Q: The target is a bacterial YdhG-like domain-containing protein: MADSPSDKIDARIDELGDWRGDTLALIRTLIKKAVPDVTEEWKWRGVPTWYHDGMICTGETYKDKVKVTFAKGASLDDPAGLFNSSLGGNTRRAIDIADGDNLDQDAFMALIRAAVALNAQ

The starting binder is a nanobody: QLQLQESGPGLVKPSETLSLTCTVSGGSVSNGNHYWGWIRQPPGKGLEWIGDIFGLDITKYNPSLENRVTISVDTSKNQFSLKLSSVTAADTAVYYCARMRYRSRGGLGFYVRGQGTLVTVSS

Modelled complex:
Amino acid sequence: MADSPSDKIDARIDELGDWRGDTLALIRTLIKKAVPDVTEEWKWRGVPTWYHDGMICTGETYKDKVKVTFAKGASLDDPAGLFNSSLGGNTRRAIDIADGDNLDQDAFMALIRAAVALNAQ
Amino acid sequence: QLQLQESGPGLVKPSETLSLTCTVSGGSVSNGNHYWGWIRQPPGKGLEWIGDIFGLDITKYNPSLENRVTISVDTSKNQFSLKLSSVTAADTAVYYCARMRYRSRGGLGFYVRGQGTLVTVSS
Repeated sequence: MADSPSDKIDARIDELGDWRGDTLALIRTLIKKAVPDVTEEWKWRGVPTWYHDGMICTGETYKDKVKVTFAKGASLDDPAGLFNSSLGGNTRRAIDIADGDNLDQDAFMALIRAAVALNAQ
Repeated sequence: QLQLQESGPGLVKPSETLSLTCTVSGGSVSNGNHYWGWIRQPPGKGLEWIGDIFGLDITKYNPSLENRVTISVDTSKNQFSLKLSSVTAADTAVYYCARMRYRSRGGLGFYVRGQGTLVTVSS
């Protein structure tokens, strides 16, 4: 199997075949828009992960949600209040997205850019 | 249940703009994790993807049409629309609006499709 991490993310989106695949595709699009040279990885035998000067976030899918976990989320300002999960963690914060939720796309890209800036420090 | 209905003129003159509207009921166009899109079927041919819109302003268009296509959303009317400029007889087709399923590897996928509306381009 010579598939790249990006190929594996493609396959996961198609394999899901429902709104979670659509949501994961949106998340990926927004990350690439915010960070055009982002590196995609496939970690822990199945977790889409995005890197630029360190880990930015992961994109996990569950039965009833898509979870975007920011590796250093506790150290990011979140003025739009996107983080709604993992709020008690020392380092990580997450955005849980359910079917029908609207993601504030500009705020999400601002968080992604802030995570990249934090990584570069 | 989500239902989609196309509306617009059935006859368009060459060089003019084809304009269609899709009215959504039983759901909301402002749902940020759905793709709203347009497909068409020319007489005697297969389905052709035109484009879709996601997140209210993220559009993706068929490269063969992209210079002539605009897809937009009117959240106040729960509608999304298609404009295809500079039409020719080759644009004669049955046009469908749909809630699209994202396909990273090609091919058409949709969860729900309208009944379709024939648009004829004729002088």

Where on the target is the site?

A: It spans an acidic, largely helical stretch from Asp7 to Lys33, the loop from Asp99 to Asn102, and Gln105. Numbering is sequential along each chain, with no antibody scheme. All structures and binding outcomes here are computed, not measured.

Q: The starting design has no reliable pose, so its contacts are unknown. Can I order N31I in CDR1 with R101P in CDR3 without losing binding?

A: No, predicted binding drops. The variant has no reliable pose either, so contacts cannot explain the loss.

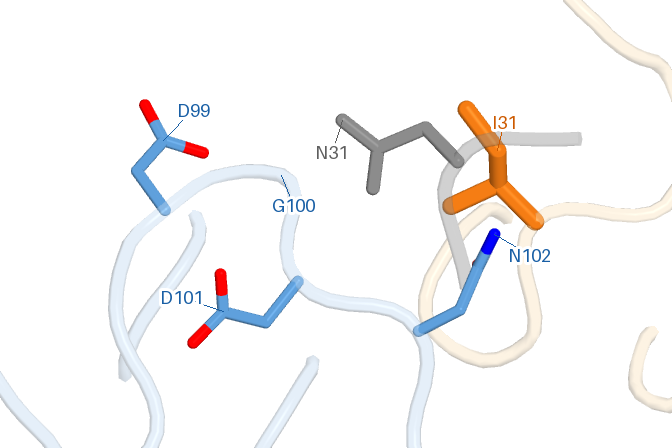
N31I near target residues Asp99 to Asn102, with the old side chain gray, the new one orange and the target blue. Each close-up shows one of several predicted models, with close polar atoms joined by dashes; a bond that most other predictions lack is treated as absent in the text.

Q: True or false: Y111R, replacing a CDR3 tyrosine with no known partners, would cost the starting design some binding.

A: True, the prediction is weaker binding. Trading the aromatic ring for a positive charge leaves the binder unplaced, with no visible cause for the drop.

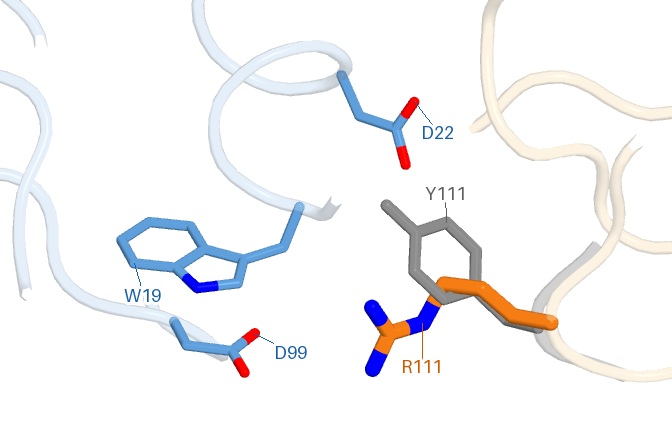
Y111R near target Trp19, Asp22 and Asp99, with the old binder overlaid on the new pose.

Q: What do S104Y and R105L, at CDR3 positions also lacking defined contacts, do to affinity together?

A: They lower predicted affinity. The loop becomes more hydrophobic and loses a charge, but there is still no pose to interpret. The starting design remains the running best.

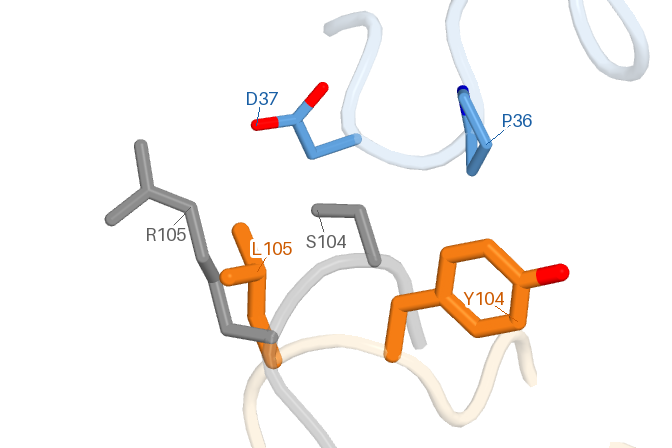
S104Y and R105L near target Pro36 and Asp37, with the old binder overlaid on the new pose.

Q: What is the net effect of combining N31I with H34Y in CDR1, where neither old residue has an assigned partner?

A: A net gain in predicted binding, and both mutations enter the running best. The binder now has a defined pose, with Ile31 against target Gly100 and Tyr34 hydrogen-bonded to target Asp99. Isoleucine may suit the exposed backbone at glycine, and tyrosine reaches farther than histidine, but no variant isolates either mutation.

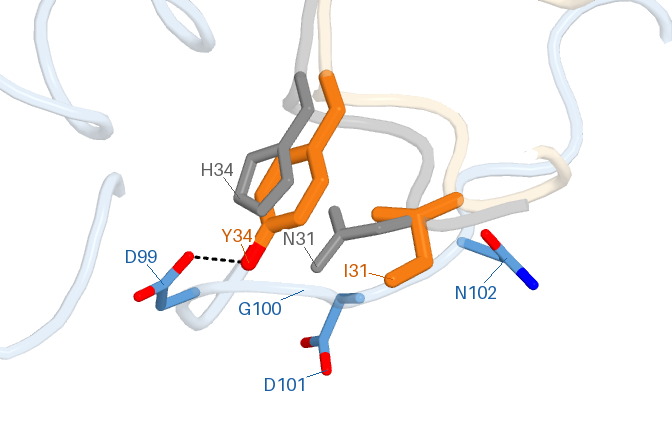
N31I and H34Y beside target Asp99, Gly100, Asp101 and Asn102.

Q: In this pose, binder Tyr111 lies against target Asp18 and Asp22, hydrogen-bonding to Asp22 and the backbone of Asp18 and Trp19. Does Y111F improve affinity?

A: No, predicted affinity falls sharply, and the pose becomes uncertain. Phenylalanine keeps the ring and lacks only the hydroxyl, which suggests that the hydroxyl's hydrogen bonds anchor the binder.

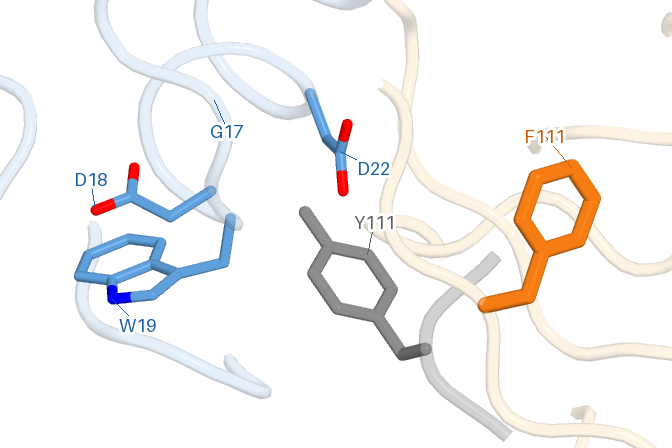
Y111F overlaid on the earlier pose, near target Asp18, Trp19 and Asp22.

Q: Binder Tyr34 bonds to target Asp99, and binder Arg101 rests on target Gly17. Can I order Y34S with R101T and expect to keep binding?

A: No, a large loss is predicted, with no dependable pose. Both replacements are shorter and may fall short of their partners, though their effects cannot be separated.

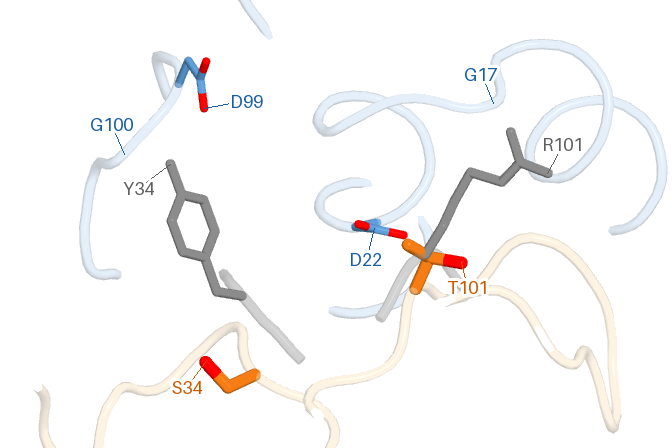
Y34S and R101T with target Gly17, Asp22, Asp99 and Gly100.

Q: Gly55 in CDR2 only grazes target Gln105. True or false: G55Y would cost binding.

A: True, modelled binding is much weaker, and the binder has no clear placement. There may be no room for a ring here, or the loop may need a backbone shape that favors glycine.

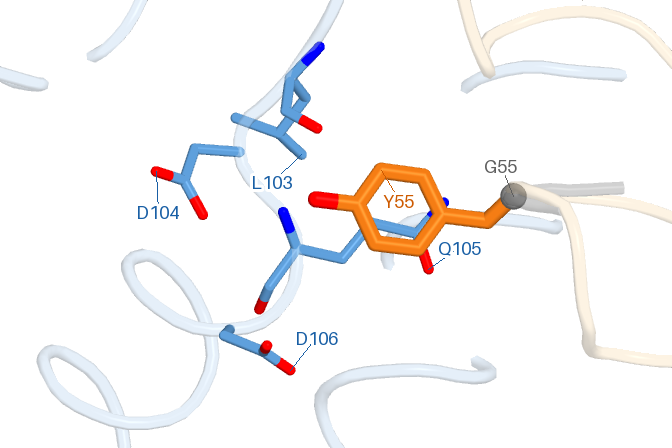
G55Y overlaid on the earlier pose, near target residues Leu103 to Asp106.

Q: Arg105 in CDR3 lies against target Asp10 and Ala11, and its backbone hydrogen-bonds to target Asp14. What does R105Y do to affinity?

A: It greatly lowers predicted affinity and leaves the pose unresolved. A flexible, positive side chain probably suits this acidic helix better than a neutral ring.

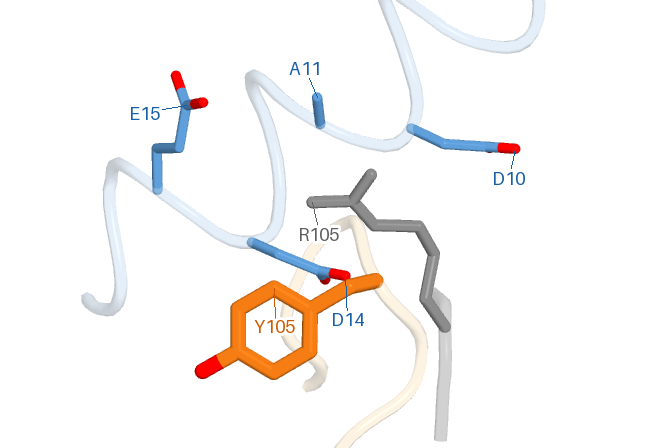
R105Y overlaid on the earlier pose, near target Asp10, Ala11, Asp14 and Glu15.

Q: Binder Ser104 nestles against target Asp10, hydrogen-bonding to its backbone and to target Asp14. Binder Tyr111 holds target Asp18, Trp19 and Asp22. What is the net effect of S104D with Y111R?

A: A large net loss in computed binding, with no trustworthy pose. The new aspartate is probably repelled by its acidic neighbors, and arginine may not reproduce tyrosine's bonding geometry. Either could be responsible.

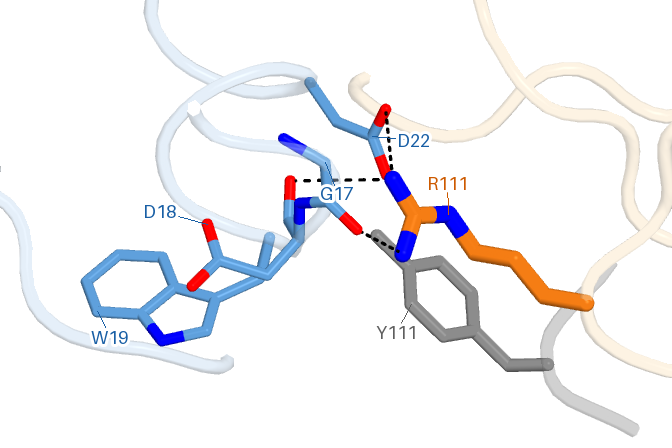
Y111R near target Gly17, Asp18, Trp19 and Asp22.

Q: Can you tell me whether R101G, removing the binder side chain that rests on target Gly17, improves affinity?

A: It does not; predicted affinity drops. Glycine only brushes target Asp22, and binder Arg105 loses its backbone hydrogen bond to target Asp14. Added flexibility may unsettle CDR3 in this design.

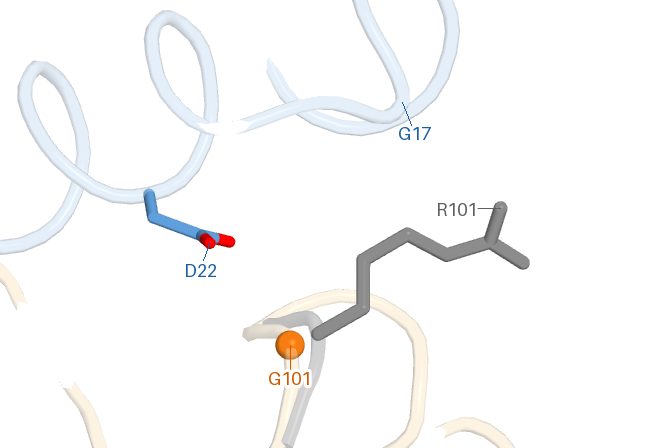
R101G near target Gly17 and Asp22.

Q: Asn33 in CDR1 hydrogen-bonds to target Thr23. Can I order N33S without worrying about binding?

A: Yes, binding is predicted to improve greatly, and N33S joins N31I and H34Y in the running best. Serine sits against target Thr23 without that hydrogen bond, while binder Ile58 gains contact with target Thr29. The smaller side chain may let the binder settle more comfortably on the helix.

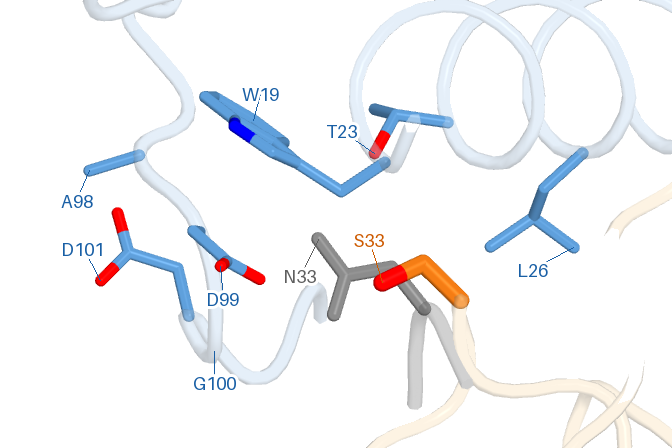
N33S among target residues including Trp19, Thr23, Leu26 and Asp99.

Q: Gly32 in CDR1 skims target Leu26, Asn102 and Gln105, while binder Tyr111 keeps its bonds to target Asp18, Trp19 and Asp22. True or false: G32E with Y111H would cost binding.

A: True, the expected loss is large, and no convincing pose remains. Glutamate brings bulk and negative charge toward an acidic surface, and histidine lacks tyrosine's hydroxyl. Both are plausible causes that this step cannot distinguish.

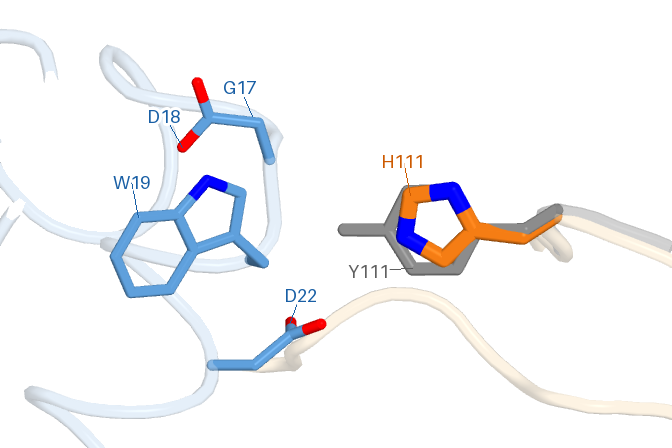
Y111H overlaid on the earlier pose, near target Asp18, Trp19 and Asp22.

Q: Gly106 in CDR3 makes no consistent contact with the target. What does G106P do to affinity?

A: It cuts predicted affinity severely, and the binder can no longer be placed reliably. Direct contacts do not explain this. Proline restricts the backbone and may pull the binder's neighboring Ser104 and Arg105 out of position.

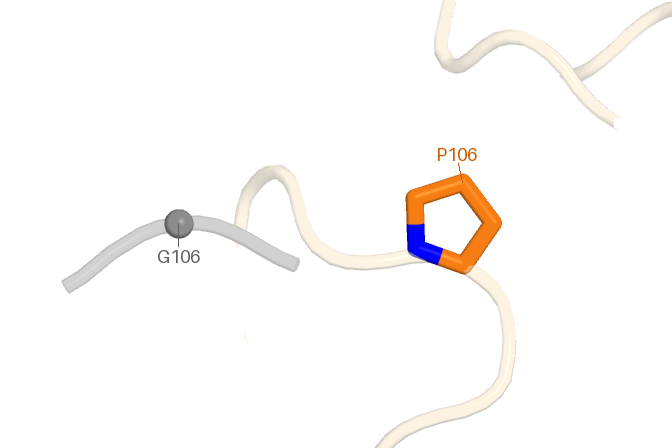
G106P overlaid on the earlier pose, with no target residue close enough to draw.

Q: Ser30 in CDR1 lightly touches target Asn102. What is the net effect of S30N on the running best?

A: A net loss in predicted binding. Asn30 makes a backbone hydrogen bond to target Asn102, so the contacts do not account for the decline. Such a bond does not require an asparagine side chain.

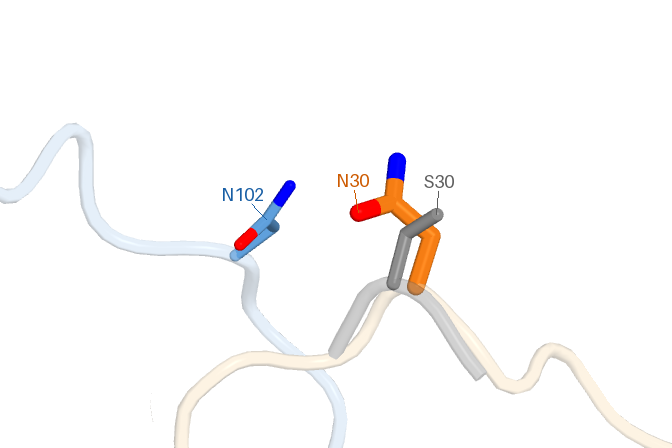
S30N beside target Asn102.

Q: Binder Arg99 in CDR3 has only marginal contact with target Trp19, Asp22 and Asp99. Does R99L improve affinity?

A: No, modelled affinity drops. Leucine finds no stable partner. Binder Tyr35 loses its hydrogen bond to the target Asp22 backbone, and binder Ile58 and Arg101 come away from target Thr29 and Gly17, respectively. In exchange, binder Ser33 meets target Leu26, and binder Asp57 forms a salt bridge with target Lys33. Arginine's charge may help near the target's aspartates even with little direct contact.

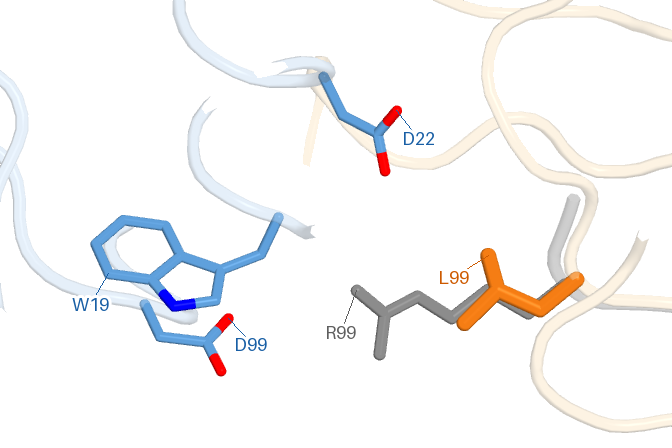
R99L near target Trp19, Asp22 and Asp99.

Q: Binder Arg101 still rests on target Gly17. With N33S now present, can I order R101G without losing binding?

A: Yes, predicted binding holds about steady, though the mutation is not carried forward. Glycine again only brushes target Asp22. Binder Ser33 gains packing with target Asp22 and Leu26, as does binder Phe54 with target Ala25. This may offset the losses: binder Tyr35's bond and Tyr102's packing at target Asp22, and binder Ile58's contact with target Thr29. A mutation's cost apparently depends on the rest of the design.

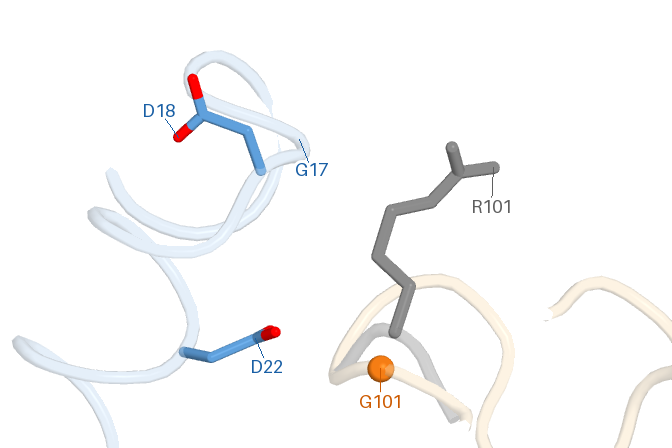
R101G near target Gly17, Asp18 and Asp22.

Q: Tyr35 in CDR1 leans on target Asp22 and hydrogen-bonds to its backbone. True or false: Y35I would cost binding.

A: False, predicted binding improves, and Y35I enters the running best. Isoleucine keeps the packing against target Asp22 without the hydrogen bond. Binder Phe54 and Ile58 leave target Thr29, while Phe54 gains target Ala25, binder Ser33 gains target Leu26, and binder Asp57 forms a salt bridge with target Lys33. A more compact side chain may allow a better fit along the helix, although similar shifts also appear in steps that bring no gain.

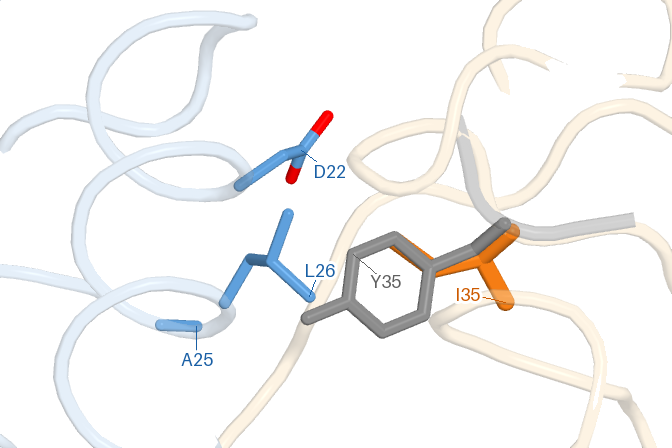
Y35I near target Asp22, Ala25 and Leu26.

Q: Arg103 in CDR3 just reaches target Asp14. What does R103N do to affinity?

A: Nothing meaningful in the predictions, and the running best keeps arginine. Asparagine touches target Asp14 just as lightly. Binder Ile31, Tyr34 and Ile58 gain packing with target Asn102, Gly100 and Lys33, respectively, while Tyr34 loses its bond to target Asp99 and binder Ser104 loses its hold on target Asp10. These changes may roughly cancel.

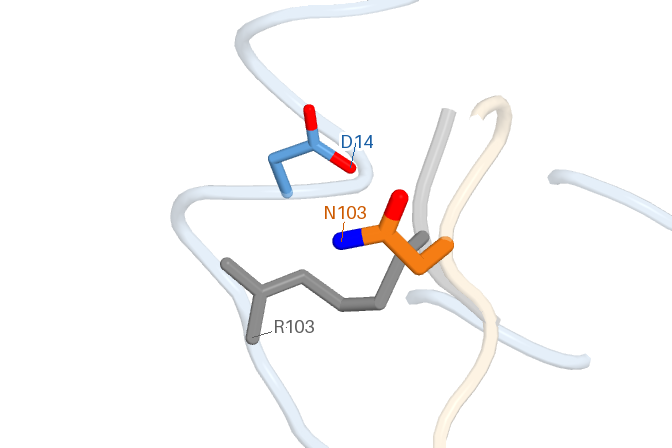
R103N beside target Asp14.

Q: Which design is best overall?

A: The one carrying N31I, N33S, H34Y and Y35I, all in CDR1. It has a confidently modelled interface and is predicted to bind far better than the start. Its sequence is: QLQLQESGPGLVKPSETLSLTCTVSGGSVSIGSYIWGWIRQPPGKGLEWIGDIFGLDITKYNPSLENRVTISVDTSKNQFSLKLSSVTAADTAVYYCARMRYRSRGGLGFYVRGQGTLVTVSS

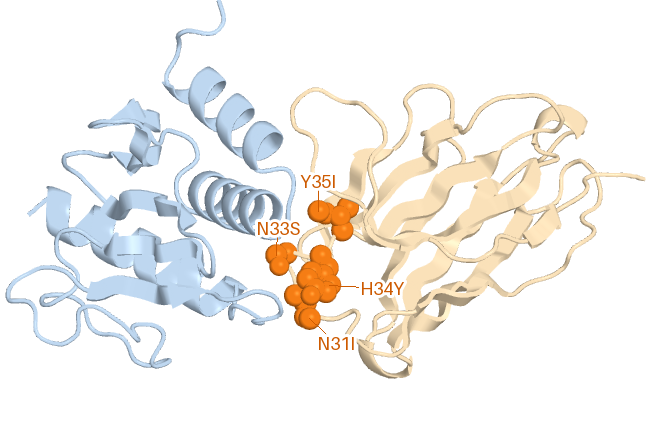
The whole final complex, with the target pale blue, the binder pale orange and side chains that differ from the start as orange spheres.

Q: What does this target want from a binder?

A: The predictions favor a CDR3 that meets the acidic surface with hydrogen bond donors and positive charge. The clearest case is binder Tyr111, which bonds to target Asp22 and the backbone of Asp18 and Trp19, and which even phenylalanine cannot replace. In the final model, the binder's small, polar Ser104 bonds to target Asp10 and Asp14, its Arg105 forms salt bridges with target Asp7 and Asp10, and its Arg99 pairs with target Asp22. Binder Tyr102, never varied, covers target Ile13, Asp22 and Ala25. Binder position 103 tolerates asparagine, while the need for Arg101 depends on context.

In CDR1, they favor isoleucine at 31 against target Gly100 together with tyrosine at 34 reaching target Asp99, a small serine at 33 against target Thr23 and Leu26, and a compact hydrophobic isoleucine at 35. CDR2 supplies Phe54 against target Ala25 and Leu26, and Asp57 opposite target Lys33, though no mutation tests either.

They disfavor a bulky ring at binder Gly55, proline at Gly106, asparagine at Ser30, and hydrophobic replacements for Arg99 or Arg105. New acidic residues at binder positions 32 and 104 also look risky, but each appears only alongside the loss of Tyr111.